Engineering a nanobody against a toluene tolerance protein

The nanobody covers a surface where helices lie beside strands and their connecting loops, mixing hydrophobic side chains with charged and polar ones. This surface belongs to a toluene tolerance protein from Candidatus Pelagibacteraceae.

Target sequence: MIKKIALSFTLILFFSNISFAFEKNAENFILETTQNAKKIILNNAISDKDKREQLEKLALNAVDVAGLAKYTLGQERKNLSDKQISEFVSTFKVFFSKNLSNKLKDYSDQEVKVTGSKKISDNYVLVNSKIVSLKDKQEIAVNWRVFLVDGNLIIRDLVVEGLSLARTQREEFASIIANKKFEGLIQSLNEYITNN

Starting nanobody: EVQLQESGGGLVQAGGSLRLSCAASGSISRYDMMGWYRQAPGKQREVVAVILPKGRIRYVDSVKGRFTISRDNAKNTVYLQMNSLKPEDTAVYYCNVLRLTSFLNSEWGKGTLVTVSS

Predicted starting complex, target first:
Amino acid sequence: MIKKIALSFTLILFFSNISFAFEKNAENFILETTQNAKKIILNNAISDKDKREQLEKLALNAVDVAGLAKYTLGQERKNLSDKQISEFVSTFKVFFSKNLSNKLKDYSDQEVKVTGSKKISDNYVLVNSKIVSLKDKQEIAVNWRVFLVDGNLIIRDLVVEGLSLARTQREEFASIIANKKFEGLIQSLNEYITNN
Amino acid sequence: EVQLQESGGGLVQAGGSLRLSCAASGSISRYDMMGWYRQAPGKQREVVAVILPKGRIRYVDSVKGRFTISRDNAKNTVYLQMNSLKPEDTAVYYCNVLRLTSFLNSEWGKGTLVTVSS
Repeated sequence: MIKKIALSFTLILFFSNISFAFEKNAENFILETTQNAKKIILNNAISDKDKREQLEKLALNAVDVAGLAKYTLGQERKNLSDKQISEFVSTFKVFFSKNLSNKLKDYSDQEVKVTGSKKISDNYVLVNSKIVSLKDKQEIAVNWRVFLVDGNLIIRDLVVEGLSLARTQREEFASIIANKKFEGLIQSLNEYITNN
Repeated sequence: EVQLQESGGGLVQAGGSLRLSCAASGSISRYDMMGWYRQAPGKQREVVAVILPKGRIRYVDSVKGRFTISRDNAKNTVYLQMNSLKPEDTAVYYCNVLRLTSFLNSEWGKGTLVTVSS
């Protein structure tokens, strides 16, 4: 009786410690990633071009951009060849990187505050945060969908004030495809890239 | 690229009203956050009113009950109705959009001056 109770108690503590470590690791991953981005932005010793390149590298290592690209195709993915999907993924990565370049205007007065997390499954943590503008004191709730993939933490989505960024992007792309087909989506992305 | 054009600023006596408009060129999603900010002489720019993606609205405390923000998604336009204006409302008013589908990129208008005389 006492041995069985002690063993069960030890197993419960073991699992709790594993869960706490995973959640804490996901929180630290978001904190470190966002603080490293801030350091790049604030580095007065490098050009804006170098800042953009360093931010792109940071984000491509932290975010599952290829997975995000494929997710945003939604049902249309089933109608596309592997070559078309590969073209879209490559174009989406440039679109994503261009949007990161545009963030240089905003990051210098913004701070990301991690406020907690919730384990959703054995390979998935939702990390809670606020983006706080130091100049105008606006706060925006941003939650990070963080996944453990092959021993590495990776970001797959943002939930901004309750809306999934990935799902919202998929809805916008579905509308473009419905109106202009897949080739029209590629053209729209390339026009954005060129004009921004 | 989105460009924002404010209009409706001007000189008004205390207690009066103004309606600001901000038209956006280019594509704006109904999920993008639009709002009004202001900068008084010698002060930091501050949020006045913001419409969040699910239609939730935030106001700075000093304008609650006097200002009303609204948007017309079909026209890509956000409005600020300013009633019961006070001299301390004197500022350059800026329109802003925070683009959800452009990964939270921000675009600002050039501003419109509102002057409230005593």

Residues are numbered sequentially along each chain, without an antibody numbering scheme. However plausible, the structures and binding effects described here are computed, not measured. Each trial modifies the current lead, which is initially the starting nanobody.

Trial 1 makes the CDR3 substitution S102G, and predicted affinity is essentially unchanged. The serine only grazes target N99 and Y192, and glycine still brushes N99, so the hydroxyl seems to contribute little in this pose. The current lead keeps serine.

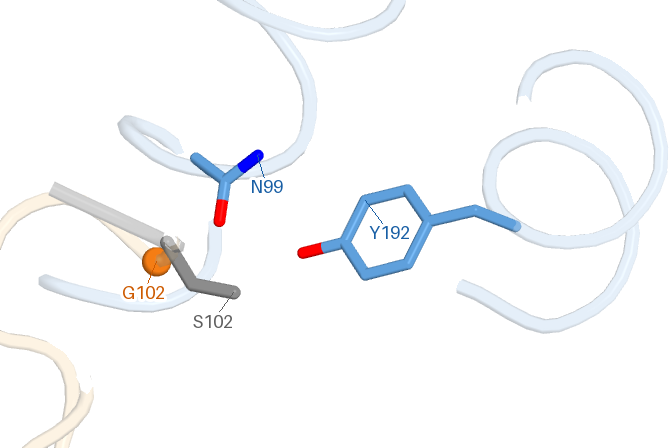
S102G near target N99 and Y192, with the old side chain in gray, the new residue in orange and target residues in blue. In every panel, a dashed line is a polar contact in that particular model; the discussion ignores those that don't recur across predictions.

In trial 2, V50M in CDR2 is predicted to stabilize the complex. Valine scarcely reaches target Q138, whereas methionine rests against target I140, as binder L98 now does too. The longer, flexible side chain probably reaches this hydrophobic spot more easily. Framework Q44 also gains a hydrogen bond to the backbone of target K135. This variant becomes the current lead.

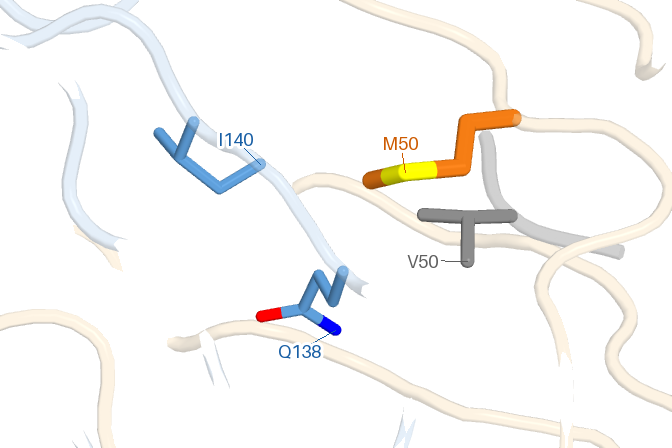
V50M beside target Q138 and I140.

Trial 3 combines P53M, L100Y, T101V and F103Y, for a large predicted loss. No reliable pose emerges, so only the old contacts offer clues. Binder L100 and F103 both lie against target L165 and other hydrophobic residues, where tyrosine hydroxyls may fit poorly, and valine cannot keep the T101 hydrogen bond to target E172. No single substitution can be blamed.

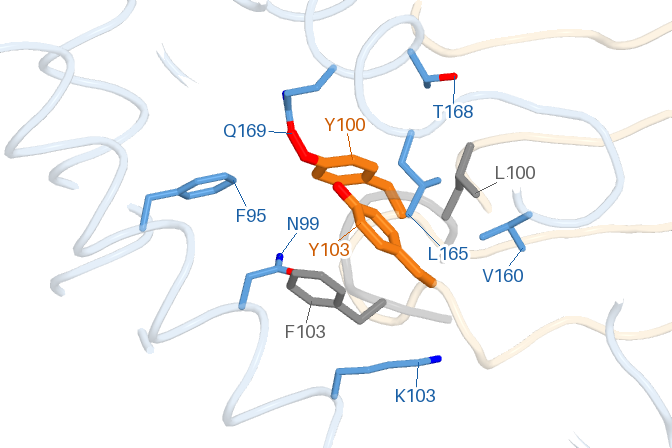
F103Y and L100Y among target residues including F95, V160 and L165.

Trial 4 introduces M33Q in CDR1, and predicted affinity falls sharply. Methionine makes only light contact with target I140, V160 and E161, and the variant cannot be placed with confidence. A polar amide may be unwelcome beside the hydrophobic pair, though such faint contacts hardly explain so large an effect.

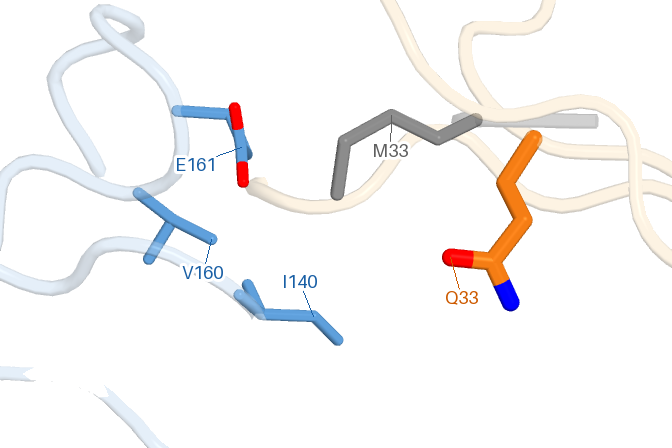
M33Q near target I140, V160 and E161.

P53A, in trial 5, is predicted to be very harmful. This CDR2 proline sits against target E161 and L163, while the alanine variant has no dependable pose. Removing the ring plausibly costs both contact surface and loop rigidity.

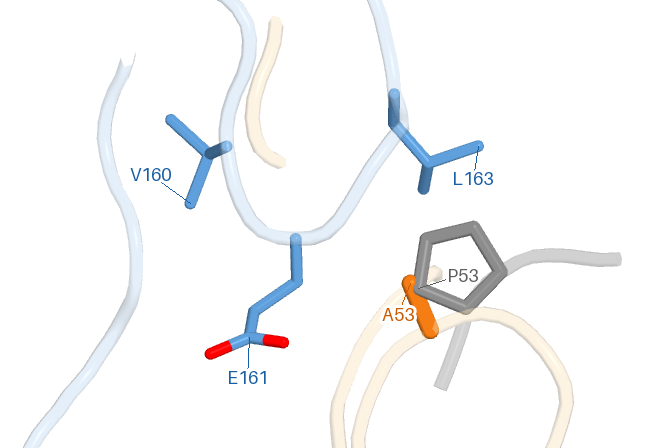
P53A beside target V160, E161 and L163.

Trial 6 tests L104G in CDR3 and brings a large predicted gain. Leucine contacts target V160 and makes a backbone hydrogen bond to target K103, whereas glycine merely brushes K103. Elsewhere, binder R99 and T101 gain backbone hydrogen bonds to K103, and binder M33 replaces M50 and L98 against target I140. Binder F103 now lies among target F95, F173, I176, S188, L189 and Y192. Glycine's small size and backbone freedom probably let the loop settle differently against the helices. The variant, carrying V50M and L104G, becomes the current lead.

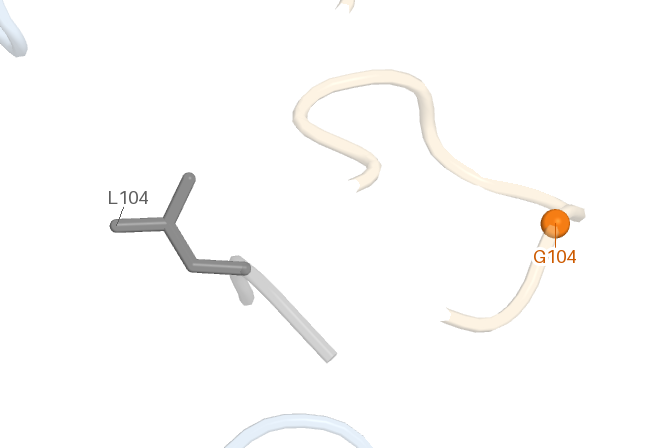
L104G, with the old binder laid onto the new pose and no target residue close enough to draw.

Together, K54Q, G104F, N105G and S106P in trial 7 are predicted to destabilize the complex severely, and they leave no trustworthy pose. Proline removes the serine that hydrogen-bonds to target D106, and phenylalanine returns bulk to position 104. Either could upset CDR3, but their effects are not separated.

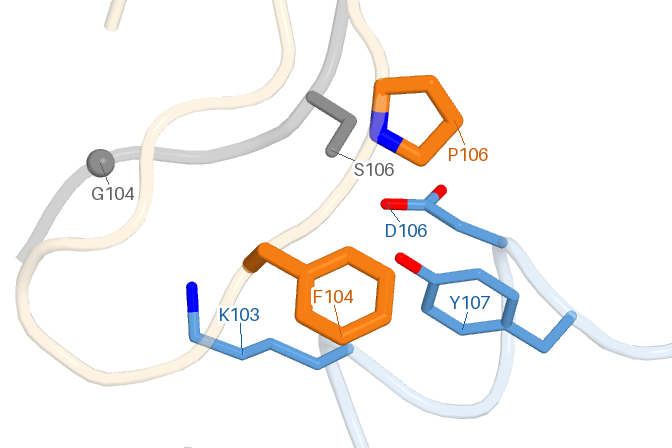
G104F and S106P laid onto the earlier design's pose, near target K103, D106 and Y107.

With R56V in trial 8, predicted affinity falls. This CDR2 arginine forms a salt bridge with target E161 and a hydrogen bond to its backbone. Short, uncharged valine can supply neither and finds no lasting contact.

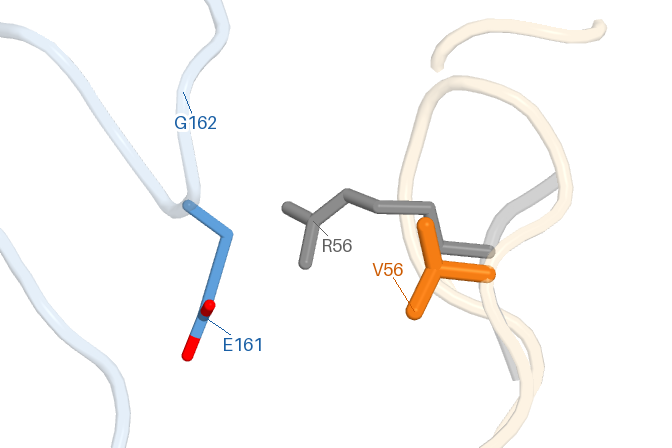
R56V beside target E161 and G162.

Trial 9 joins M33W, R99I, S102T and G104D, and the predicted loss is large. The variant's placement is uncertain. In the current lead, S102 fits against target F95 and hydrogen-bonds to target N99, Q169 and E172, an arrangement that a branched threonine might disturb. Tryptophan could also crowd target I140, and aspartate sacrifices glycine's flexibility.

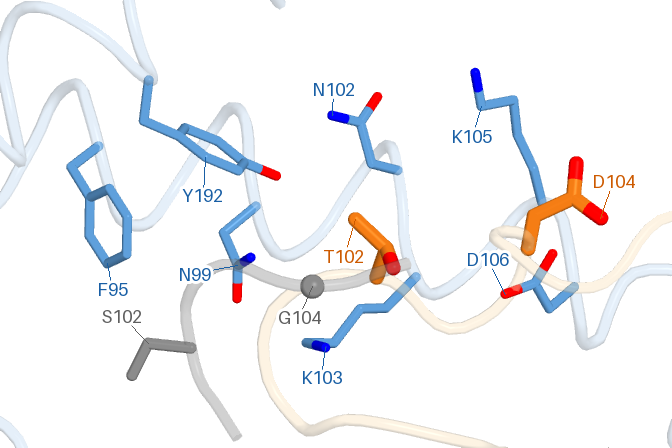
S102T and G104D laid onto the earlier design's pose, near target residues including F95, N99 and K103.

Trial 10 applies Y31H, R99E, T101S and F103A, a set predicted to be very harmful. No convincing pose is found. Alanine would largely vacate the hydrophobic pocket that F103 occupies, and histidine may not reproduce the contacts of Y31 with target L163, T168 and E171. The share due to each change is unknown.

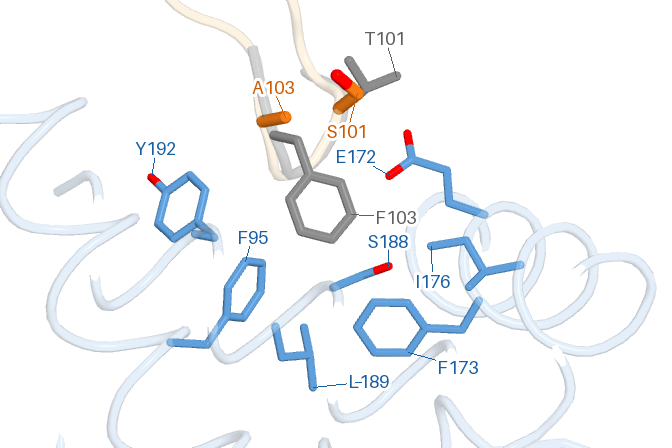
F103A and T101S with target residues including F95, F173, I176 and Y192.

In trial 11, L98K in CDR3 lowers predicted affinity steeply. Leucine grazes target Q138 and I140, and lysine only Q138. Farther away, binder Y31 loses its contacts with target L163, T168 and E171, while binder D32, R99 and T101 gain contacts with target L163, E172 and T168, respectively. The interface shifts, but this exchange does not by itself explain the loss.

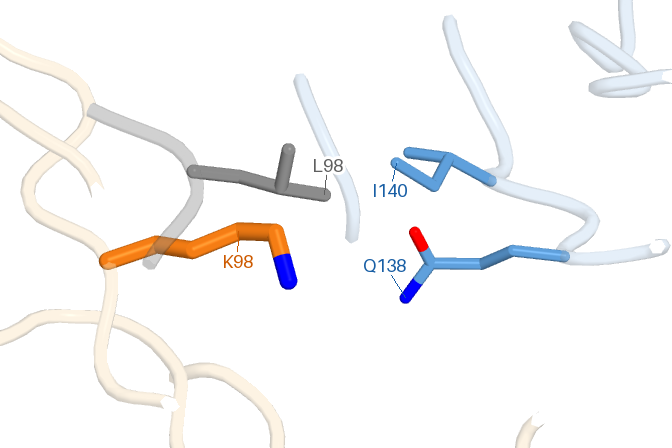
L98K near target Q138 and I140.

N105G in CDR3, the substitution in trial 12, is predicted to be harmful. Neither residue holds a steady contact with the target, although binder Y31 comes away from target T168. The effect is presumably indirect, perhaps through loop shape.

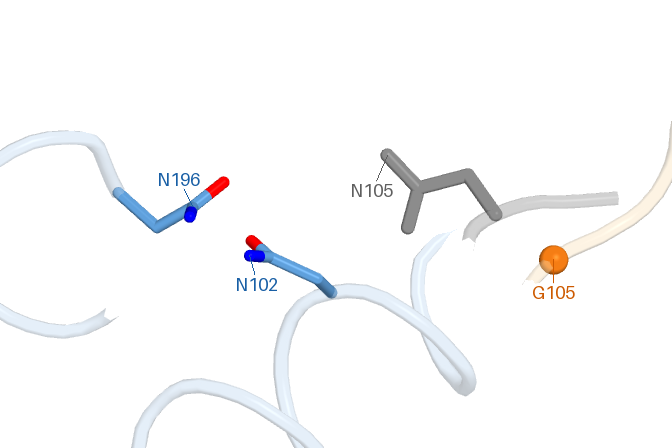
N105G with target N102 and N196.

Trial 13 makes R58Q in CDR2, which is predicted to destabilize the complex greatly. Glutamine keeps the hydrogen bond to the backbone of target E139 and leans on target Q138, but forfeits the salt bridge to target E161. Framework Y37 also loses its hold on target D136 and Q138. As at position 56, positive charge appears to matter.

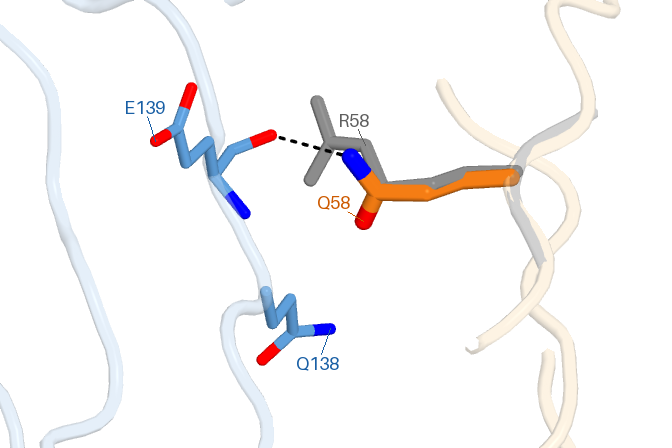
R58Q near target Q138 and E139, with the old binder laid onto the new pose.

For M50V, L98G, G104L and N105G in trial 14, predicted affinity drops far below that of the current lead, and no pose is dependable. The set reverses both adopted substitutions, shortening the side chain that meets target Q138 and restoring bulk near target K103. The new glycines may contribute as well.

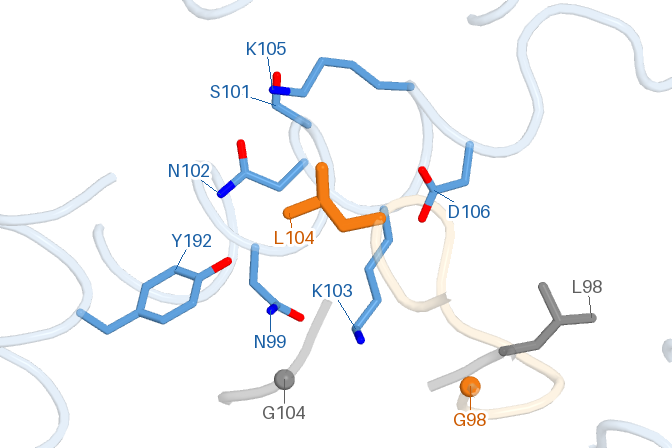
G104L and L98G laid onto the earlier design's pose, with target residues including N99, K103 and D106.

Trial 15 tests F103L and gives a large predicted loss. Leucine still meets target F95, I176 and S188 and adds a backbone hydrogen bond to target E172, but no longer reaches F173, L189 or Y192. Hydrophobicity alone seems insufficient in this pocket, whose aromatic walls probably suit a broad, flat ring.

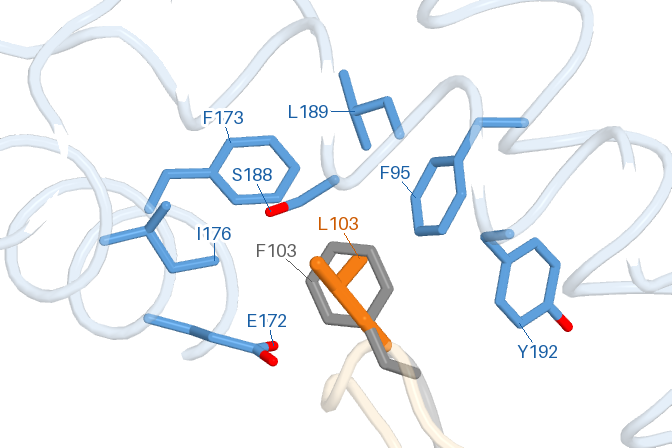
F103L among target residues including F95, F173, L189 and Y192.

In trial 16, Y31F, M33A, S102R and F103V are predicted to be strongly destabilizing. Without a reliable pose, several causes remain possible. Binder position 31 loses the hydroxyl that can bond to target E171, positions 33 and 103 offer less hydrophobic surface, and arginine brings a charge next to target F95.

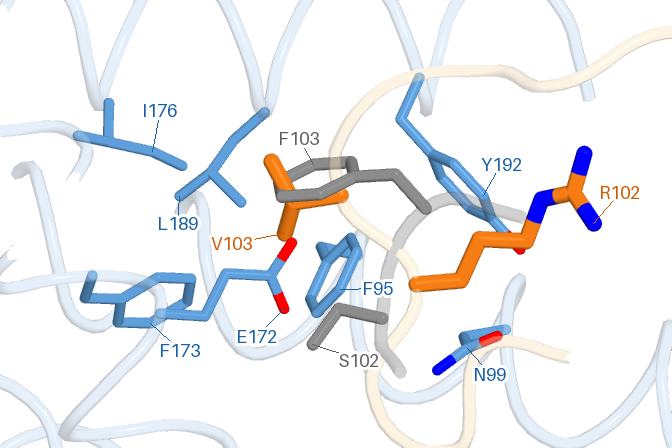
F103V and S102R with target residues including F95, N99, E172 and F173.

Trial 17 combines K54Q, L98K, S102L and N105G, and predicted affinity rises. L102 gives up serine's side-chain hydrogen bonds to target Q169 and E172, but nestles against target F92, F95, F96, N99 and Q169, with backbone hydrogen bonds to N99 and Q169. Binder Q54 and K98 only skim the target, and G105 has no lasting contact. As in trial 11, binder Y31 lets go while D32 and T101 gain contacts.

Since L98K and N105G are each predicted to be harmful alone, burying leucine among aromatic rings is an attractive explanation, though no variant isolates S102L. All four substitutions pass into the current lead.

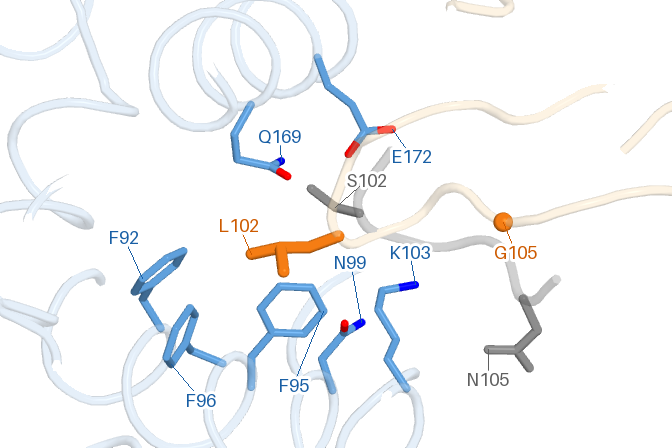
S102L and N105G with target residues including F92, F95, F96 and Q169.

Trial 18 introduces P53H, for a predicted loss. Histidine keeps the contact with target L163 but not with E161, which binder M33 now meets. As with alanine, the result suggests that proline's compact, rigid ring suits this site.

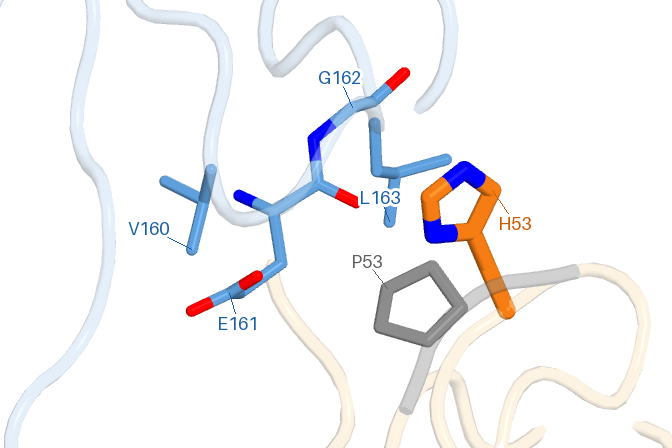
P53H beside target V160, E161, G162 and L163.

The best design overall comes from trial 17. It carries V50M, K54Q, L98K, S102L, L104G and N105G, with a confidently modelled interface and a large predicted gain over the start.

Final nanobody: EVQLQESGGGLVQAGGSLRLSCAASGSISRYDMMGWYRQAPGKQREVVAMILPQGRIRYVDSVKGRFTISRDNAKNTVYLQMNSLKPEDTAVYYCNVKRLTLFGGSEWGKGTLVTVSS

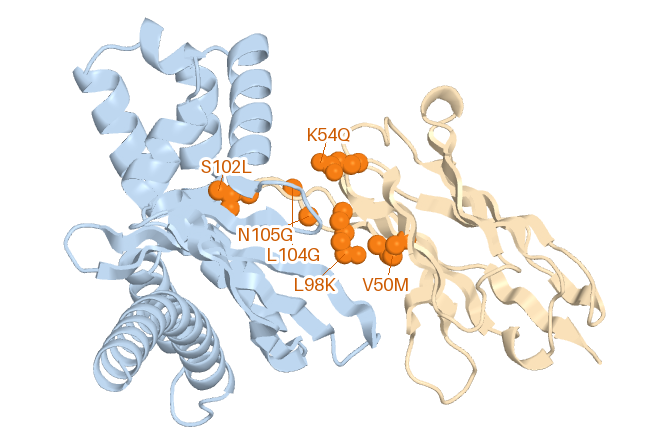
The final complex, with the target in pale blue, the binder in pale orange and side chains that differ from the start as orange spheres.

The predictions favor a binder whose CDR3 sets hydrophobic side chains against the target's helices. That means phenylalanine at 103, among target F95, F173, I176 and L189, and probably leucine at 102, beside target F92 and F96. Glycine at 104 appears to permit this fit. Binder L100 covers target V160, L163 and L165, while R99 and T101 offer charged and polar partners to target E172, although these three positions are never tested singly.

Along the target's strands and loops, the predictions favor arginines at binder positions 56 and 58 around target E161, proline at 53 against target L163, and methionines at 33 and 50 by target I140 and Q138. Framework Y37, Q44 and V47 add hydrogen bonds along target L134 to Q138. The changes to avoid are shrinking F103, restoring bulk at 104, neutralizing either CDR2 arginine, replacing P53 and making position 33 polar. K98 and G105 are favored only within the combination that includes Q54 and L102, and should not be borrowed on their own.